The starting design was a 93-residue minibinder set against HU, a bacterial DNA-binding protein.

Target: MNKSELVEAVAKKTEMTKAASQEAIEAIIECISKALKKGDEVRLVGFGTFSVAKRAASTGRNPRTGEAIKIPASKQPKFKAGKELKDTVNNR

Starting binder: SLKRVKREKKNLQKELKKLEKKMKGAPKKKQKKMKRLARVAKHMIKNLERREKRMKAAQKGGGKGKADDDLRDTATFFSIFAQVLAIAIASLQ

The two are predicted to dock like this:
Amino acid sequence: MNKSELVEAVAKKTEMTKAASQEAIEAIIECISKALKKGDEVRLVGFGTFSVAKRAASTGRNPRTGEAIKIPASKQPKFKAGKELKDTVNNR
Amino acid sequence: SLKRVKREKKNLQKELKKLEKKMKGAPKKKQKKMKRLARVAKHMIKNLERREKRMKAAQKGGGKGKADDDLRDTATFFSIFAQVLAIAIASLQ
């Protein structure tokens, strides 16, 4: 399912226009993206929590030579599903 | 459930009032986006009012099924939007 198909599915289920559904979906995506860029957590009760995990700079090994490799720091967006979403996926 | 429909409607109404208040003091550039969000919230509130009316009528008939699944999905989506709206309004400080 892509974004366009999601917009259509939301419009059908909610009995809203495609335009209004698209605006709602885009606002949700934009708000989450903007908050994560700031390093803020986005907790959506009844769904789950979006956050950013930081990976510190570290040293790895070249598996072929055993030589040390520097691994730069990075940021990883992540999602943790809440109870209601987990229950939905399991048909509960 | 009728209880969830009433709760999500109340949440959306609360955030809509806050949004409309903030629009009066907002820069002109942001007012256009805020008006769009307010229009979406109003449509969602009207949707929940129609669903509430249908559910009260159906209580005497006891009908359940596919309509209940659509209601749950609708309520969840509207809840997510209301929470996002709350976050967006708070960032307008």

Binder helix 2 made mostly polar contacts, including salt bridges to target E15, E23 and E30. Helix 3 laid F77, F78, I80, F81, V84 and I87 along a hydrophobic stretch including target V10, M16, A24, I28 and C31. Every structure and binding verdict here came from computation, not measurement.

## Candidate 1: L37I/D70P

In terms of predicted binding, L37I/D70P was a big step backward from the baseline. Binder position 37 gave up only a marginal touch on target A27, while P70 lost the aspartate's packing and salt bridge with target K13. Proline may also have disturbed helix 3, though neither mutation was isolated.

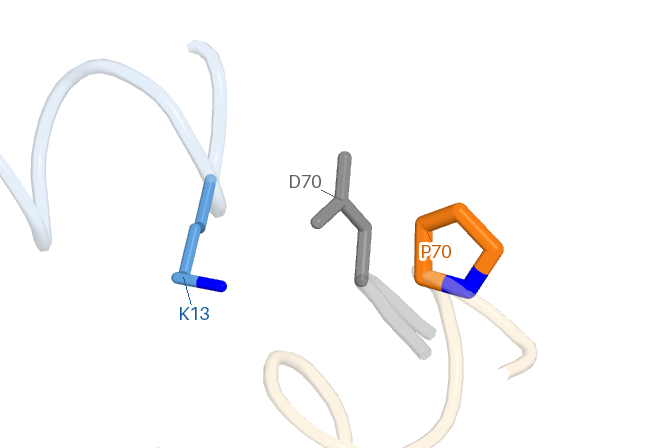
D70P beside target K13, with the old side chain gray, the new one orange and target residues blue. Here and below, any dashes link polar atoms that lie close in one sampled model; the description keeps to bonds found in a majority of the models.

## Candidate 2: V84I

The modelled effect of V84I on binding was neutral. The longer side chain kept target I28 and C31 and reached L44, evidently too little to matter alone.

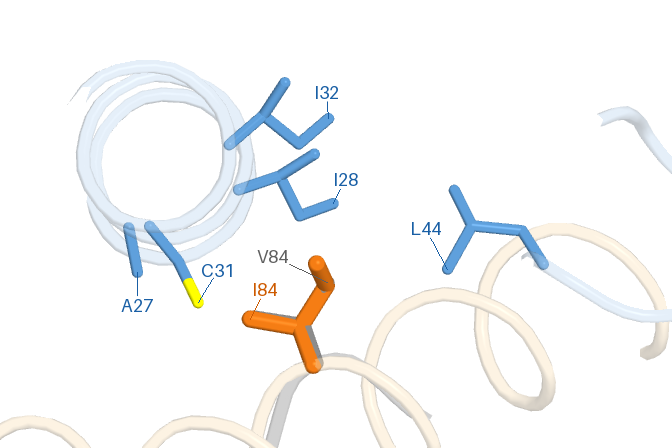
V84I among target A27, I28, C31, I32 and L44.

## Candidate 3: T74V/V84I

With T74V/V84I in place, the binder was predicted to outbind the baseline. V74 traded a hydrogen bond to the target K13 backbone for packing against K13, and stayed against T14. Since V84I alone had been neutral, the gain probably came from this nonpolar contact or from the pairing. Both mutations entered the baseline.

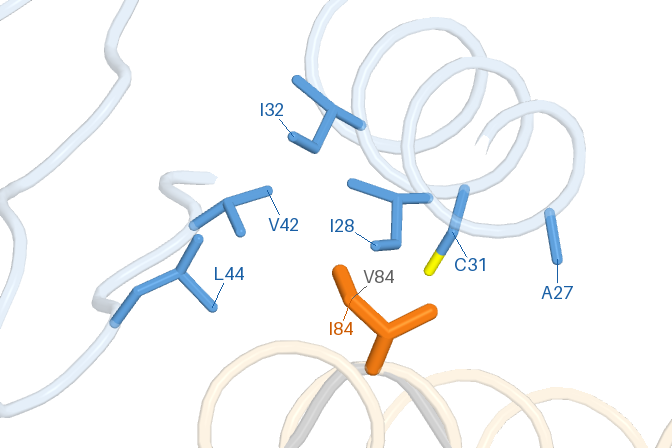
V84I with target A27, I28, C31, I32, V42 and L44.

## Candidate 4: K33L

For K33L, the computed call was no difference. In helix 2, leucine replaced a salt bridge to target E30 with packing on A27, E30 and C31, and removed a positive charge near target K34. Binder R36 picked up E30 while helix 3 shed some packing, so gains and losses may have cancelled.

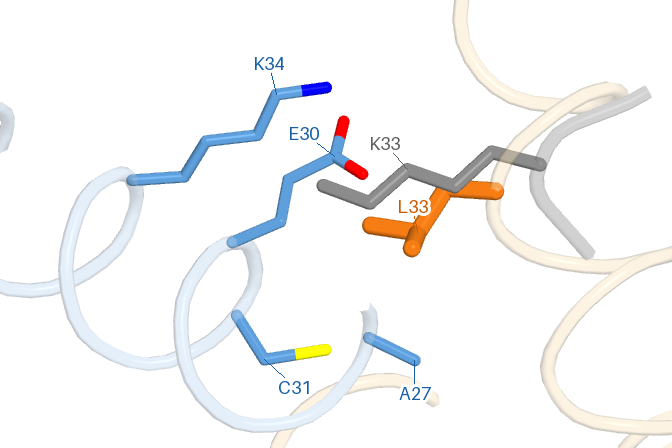
K33L near target A27, E30, C31 and K34, with the old binder overlaid on the new pose.

## Candidate 5: K30D

As far as predicted binding went, K30D was neutral. Neither side chain at binder position 30 held a steady target contact, which likely explains why reversing the charge mattered so little.

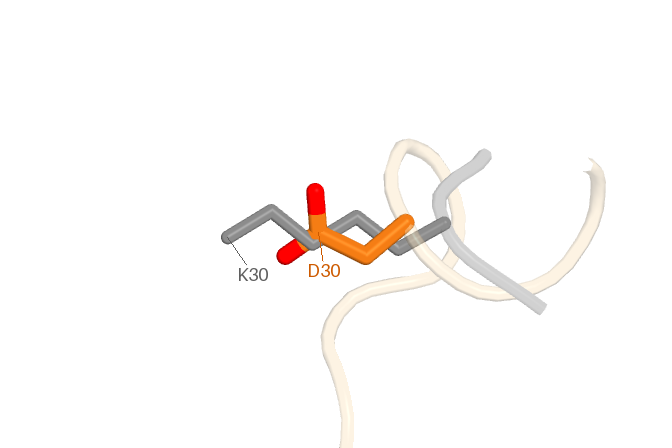
K30D, with no target residue close enough to draw.

## Candidate 6: R72E/F77L

R72E/F77L was a step backward in predicted binding. Binder F77 had nestled among target V10, A24, I25 and I28, whereas leucine only grazed V10 and T14. E72 also lost a hydrogen bond to the target R92 backbone. An underfilled pocket was a plausible cause, though the mutations came together.

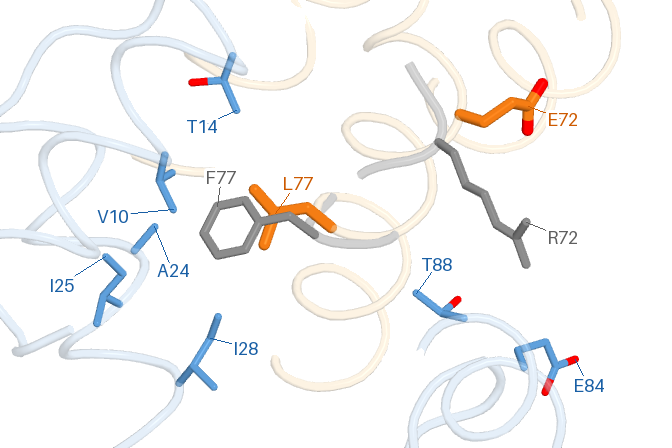
R72E/F77L with target V10, T14, A24, I25, I28, E84 and T88.

## Candidate 7: N47S

The predicted effect of N47S was positive. Serine kept the hydrogen bond to the target T14 backbone, while binder R39 gained a salt bridge to target E23, H43 packed against A20, and R50 bonded to the E15 backbone. The shorter side chain perhaps let helix 2 settle more snugly. N47S joined the baseline.

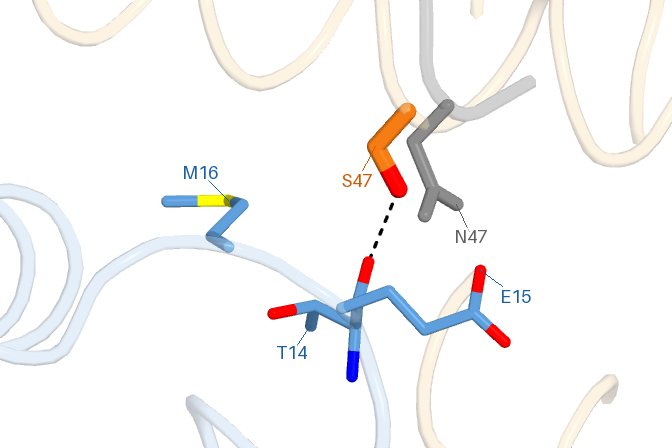
N47S beside target T14, E15 and M16.

## Candidate 8: R36E/S91F

Carrying R36E/S91F, the modelled binder appeared to match the baseline. Binder position 36 only brushed target E23 with either charge. F91 added packing on target K34 and A35, possibly too peripheral to help.

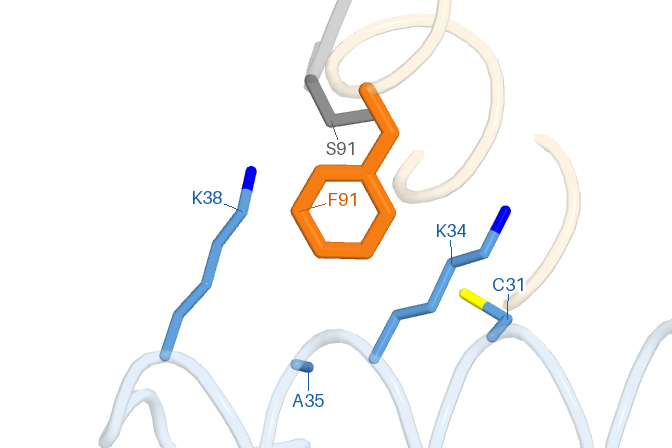
S91F near target C31, K34, A35 and K38.

## Candidate 9: V40S/F78D

The computed call on V40S/F78D was far worse. Binder V40 had rested on target E23 and A24, and F78 on T14 and M16. The mutant could not be placed reliably, so its contacts were unknown. Losing both nonpolar groups and putting a charge beside methionine could have undone the fit.

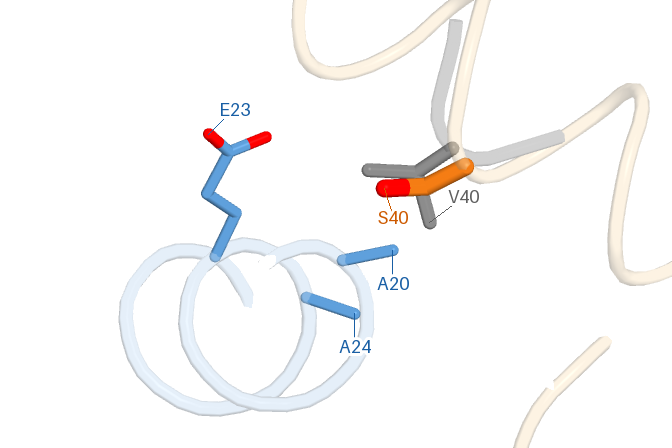
V40S with target A20, E23 and A24.

## Candidate 10: F78Y/I87F

For predicted binding, F78Y/I87F was detrimental. Y78 kept target T14 but lost M16, and F87 moved off target C31 onto A35. Either the added hydroxyl or the bulkier ring may have fitted its hydrophobic site poorly.

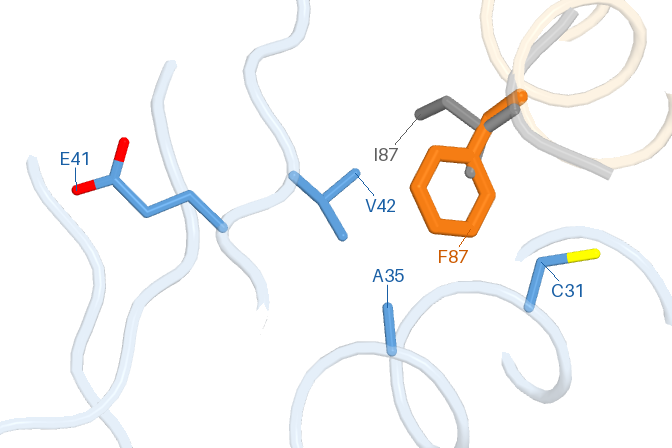
I87F near target C31, A35, E41 and V42.

## Candidate 11: R72M/F81I

In binding terms, R72M/F81I was predicted to fall far behind the baseline. M72 dropped the hydrogen bond that arginine now made to target T88. I81 held target I28 but lost A24, suggesting that a ring spanned this surface better, although the cost could not be split between the mutations.

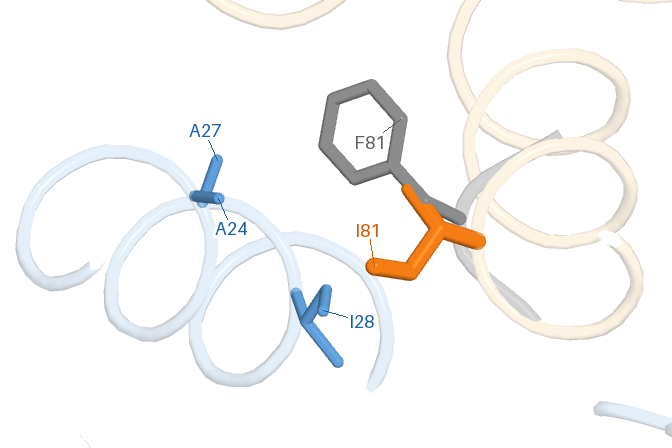
F81I against target A24, A27 and I28.

## Candidate 12: R54Y

R54Y had a neutral effect on computed binding. Tyrosine gave up the salt bridge to target E15, but binder R50 formed one instead, perhaps compensating.

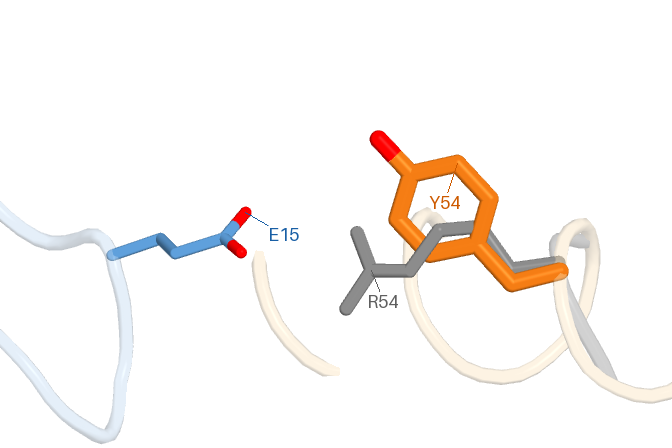
R54Y beside target E15.

## Candidate 13: H43F/D70S

With H43F/D70S, the binder was expected to underperform the baseline. F43 covered target M16 and A20 just as histidine had. S70 lost the salt bridge and most of the contact with target K13, the more visible change, but either mutation could have been responsible.

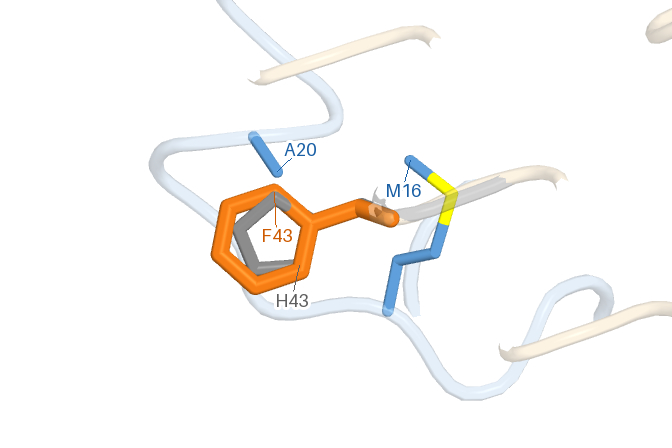
H43F against target M16 and A20.

## Candidate 14: D70A/T76M

For D70A/T76M, the predicted call was no difference. A70 lost the salt bridge yet still packed against target K13, and M76 newly reached target G46 and E84. Either methionine offset a loss, or packing and helix stability mattered more than charge at binder position 70. Alanine favors helices more than serine or proline does.

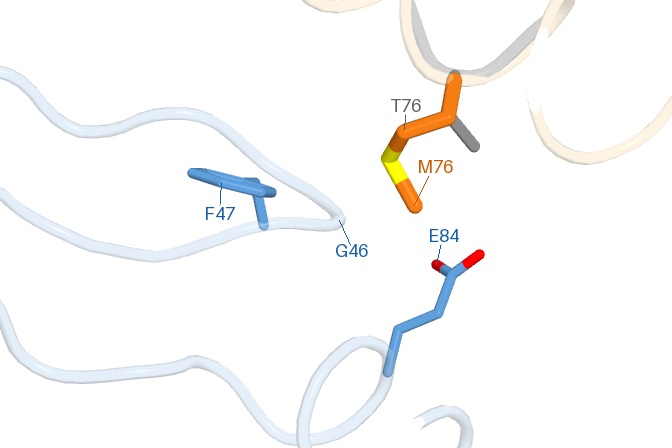
T76M near target G46, F47 and E84.

## Candidate 15: L37V

As far as modelled binding went, L37V was neutral. Only a glancing contact with target A27 disappeared. That tolerance pointed toward proline as the likelier problem in L37I/D70P.

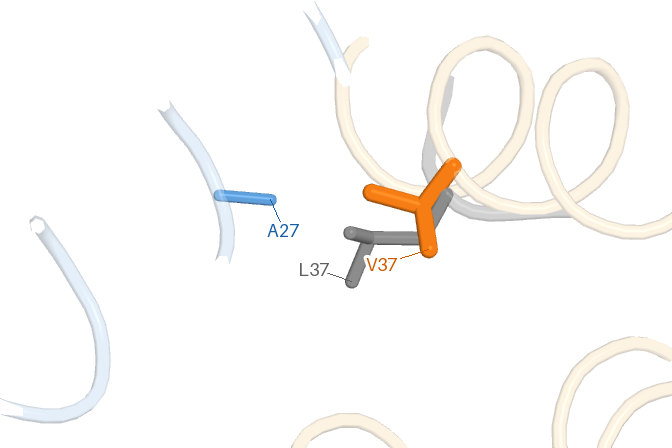
L37V near target A27.

## Candidate 16: F77W

In terms of predicted binding, F77W was a large step backward. Tryptophan kept all of phenylalanine's partners and added target T14, but binder V74 lost T14 and I80 lost target I28. The larger ring probably crowded the pocket and pushed its neighbors away.

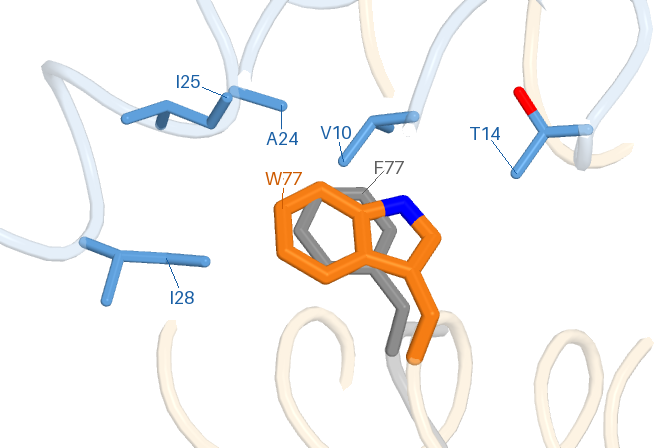
F77W among target V10, T14, A24, I25 and I28.

## Candidate 17: K33L

On the baseline containing S47, the computed effect of K33L was again neutral. Leucine packed on target E30 and C31, and binder R36 bridged to target E26 and E30. Binder F77, I80 and F81 each lost some packing, suggesting another even trade.

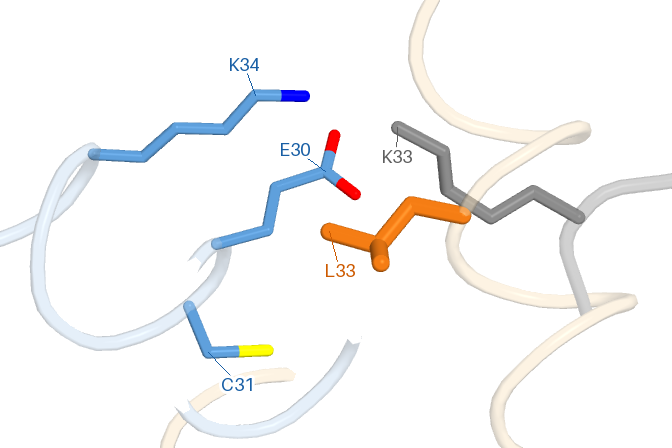
K33L with target E30, C31 and K34.

## Candidate 18: R72M/F77V

With R72M/F77V in place, the binder was predicted to underperform the baseline badly. M72 lost the bond to target T88, while V77 left the pocket unfilled and merely skimmed target T14. As with leucine, the side chain was probably too small, though R72M confounded the comparison.

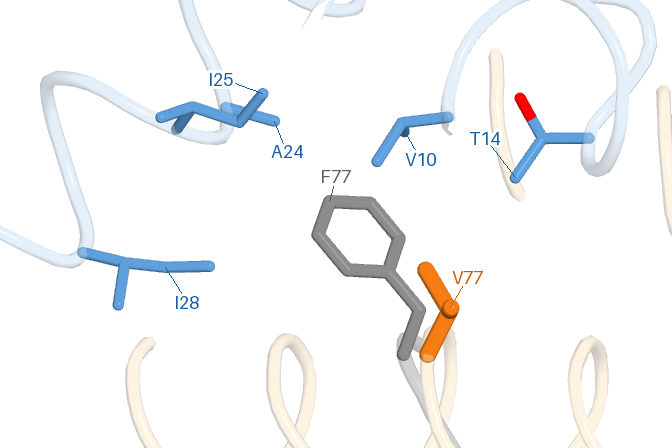
F77V with target V10, T14, A24, I25 and I28.

## Candidate 19: R72Q

The modelled call on R72Q was no difference. Glutamine lost the hydrogen bond to target T88 at no evident cost. That bond thus seemed dispensable, making F77L, F77V and F81I the likelier causes of the declines when paired with binder position 72 mutations.

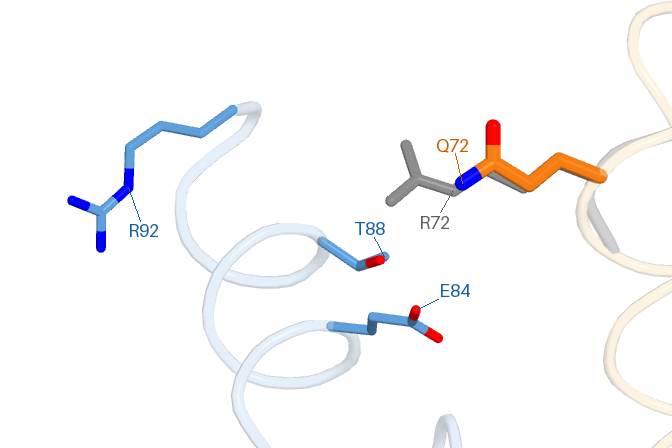
R72Q near target E84, T88 and R92.

## The final design

The best design was N47S/T74V/V84I, with a confidently modelled interface and better predicted binding than the start.

Final binder: SLKRVKREKKNLQKELKKLEKKMKGAPKKKQKKMKRLARVAKHMIKSLERREKRMKAAQKGGGKGKADDDLRDVATFFSIFAQILAIAIASLQ

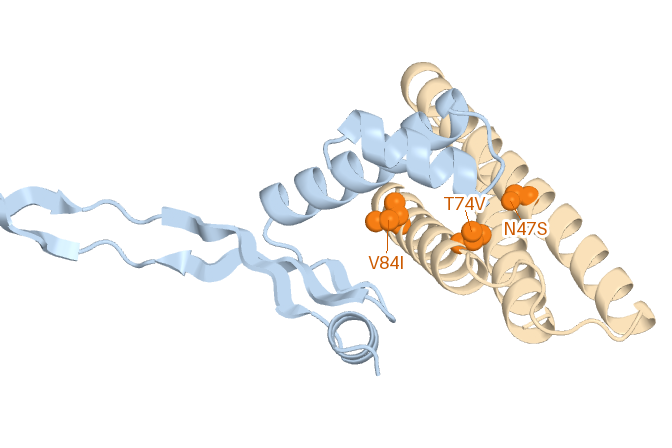
The final complex, with the target pale blue, the binder pale orange and the mutated side chains as orange spheres.

The predictions favored a close hydrophobic fit along binder helix 3. Phenylalanine suited position 77, in the pocket of target V10, A24, I25 and I28: tryptophan did far worse, and smaller residues appeared only in poorer designs. Paired mutations gave weaker support for keeping F78 on target M16, F81 across A24 and I28, V40 on E23 and A24, and I87 on C31.

Around target K13 and T14, the models preferred a small hydrogen-bonding serine at binder position 47 and a nonpolar valine at 74, the latter tested only alongside I84. Individual polar contacts from binder 33, 54 and 72 looked replaceable, and positions 30 and 37 tolerated change. The predictions argued against resizing F77 and, less directly, against proline in helix 3 or polar and charged groups on the hydrophobic face.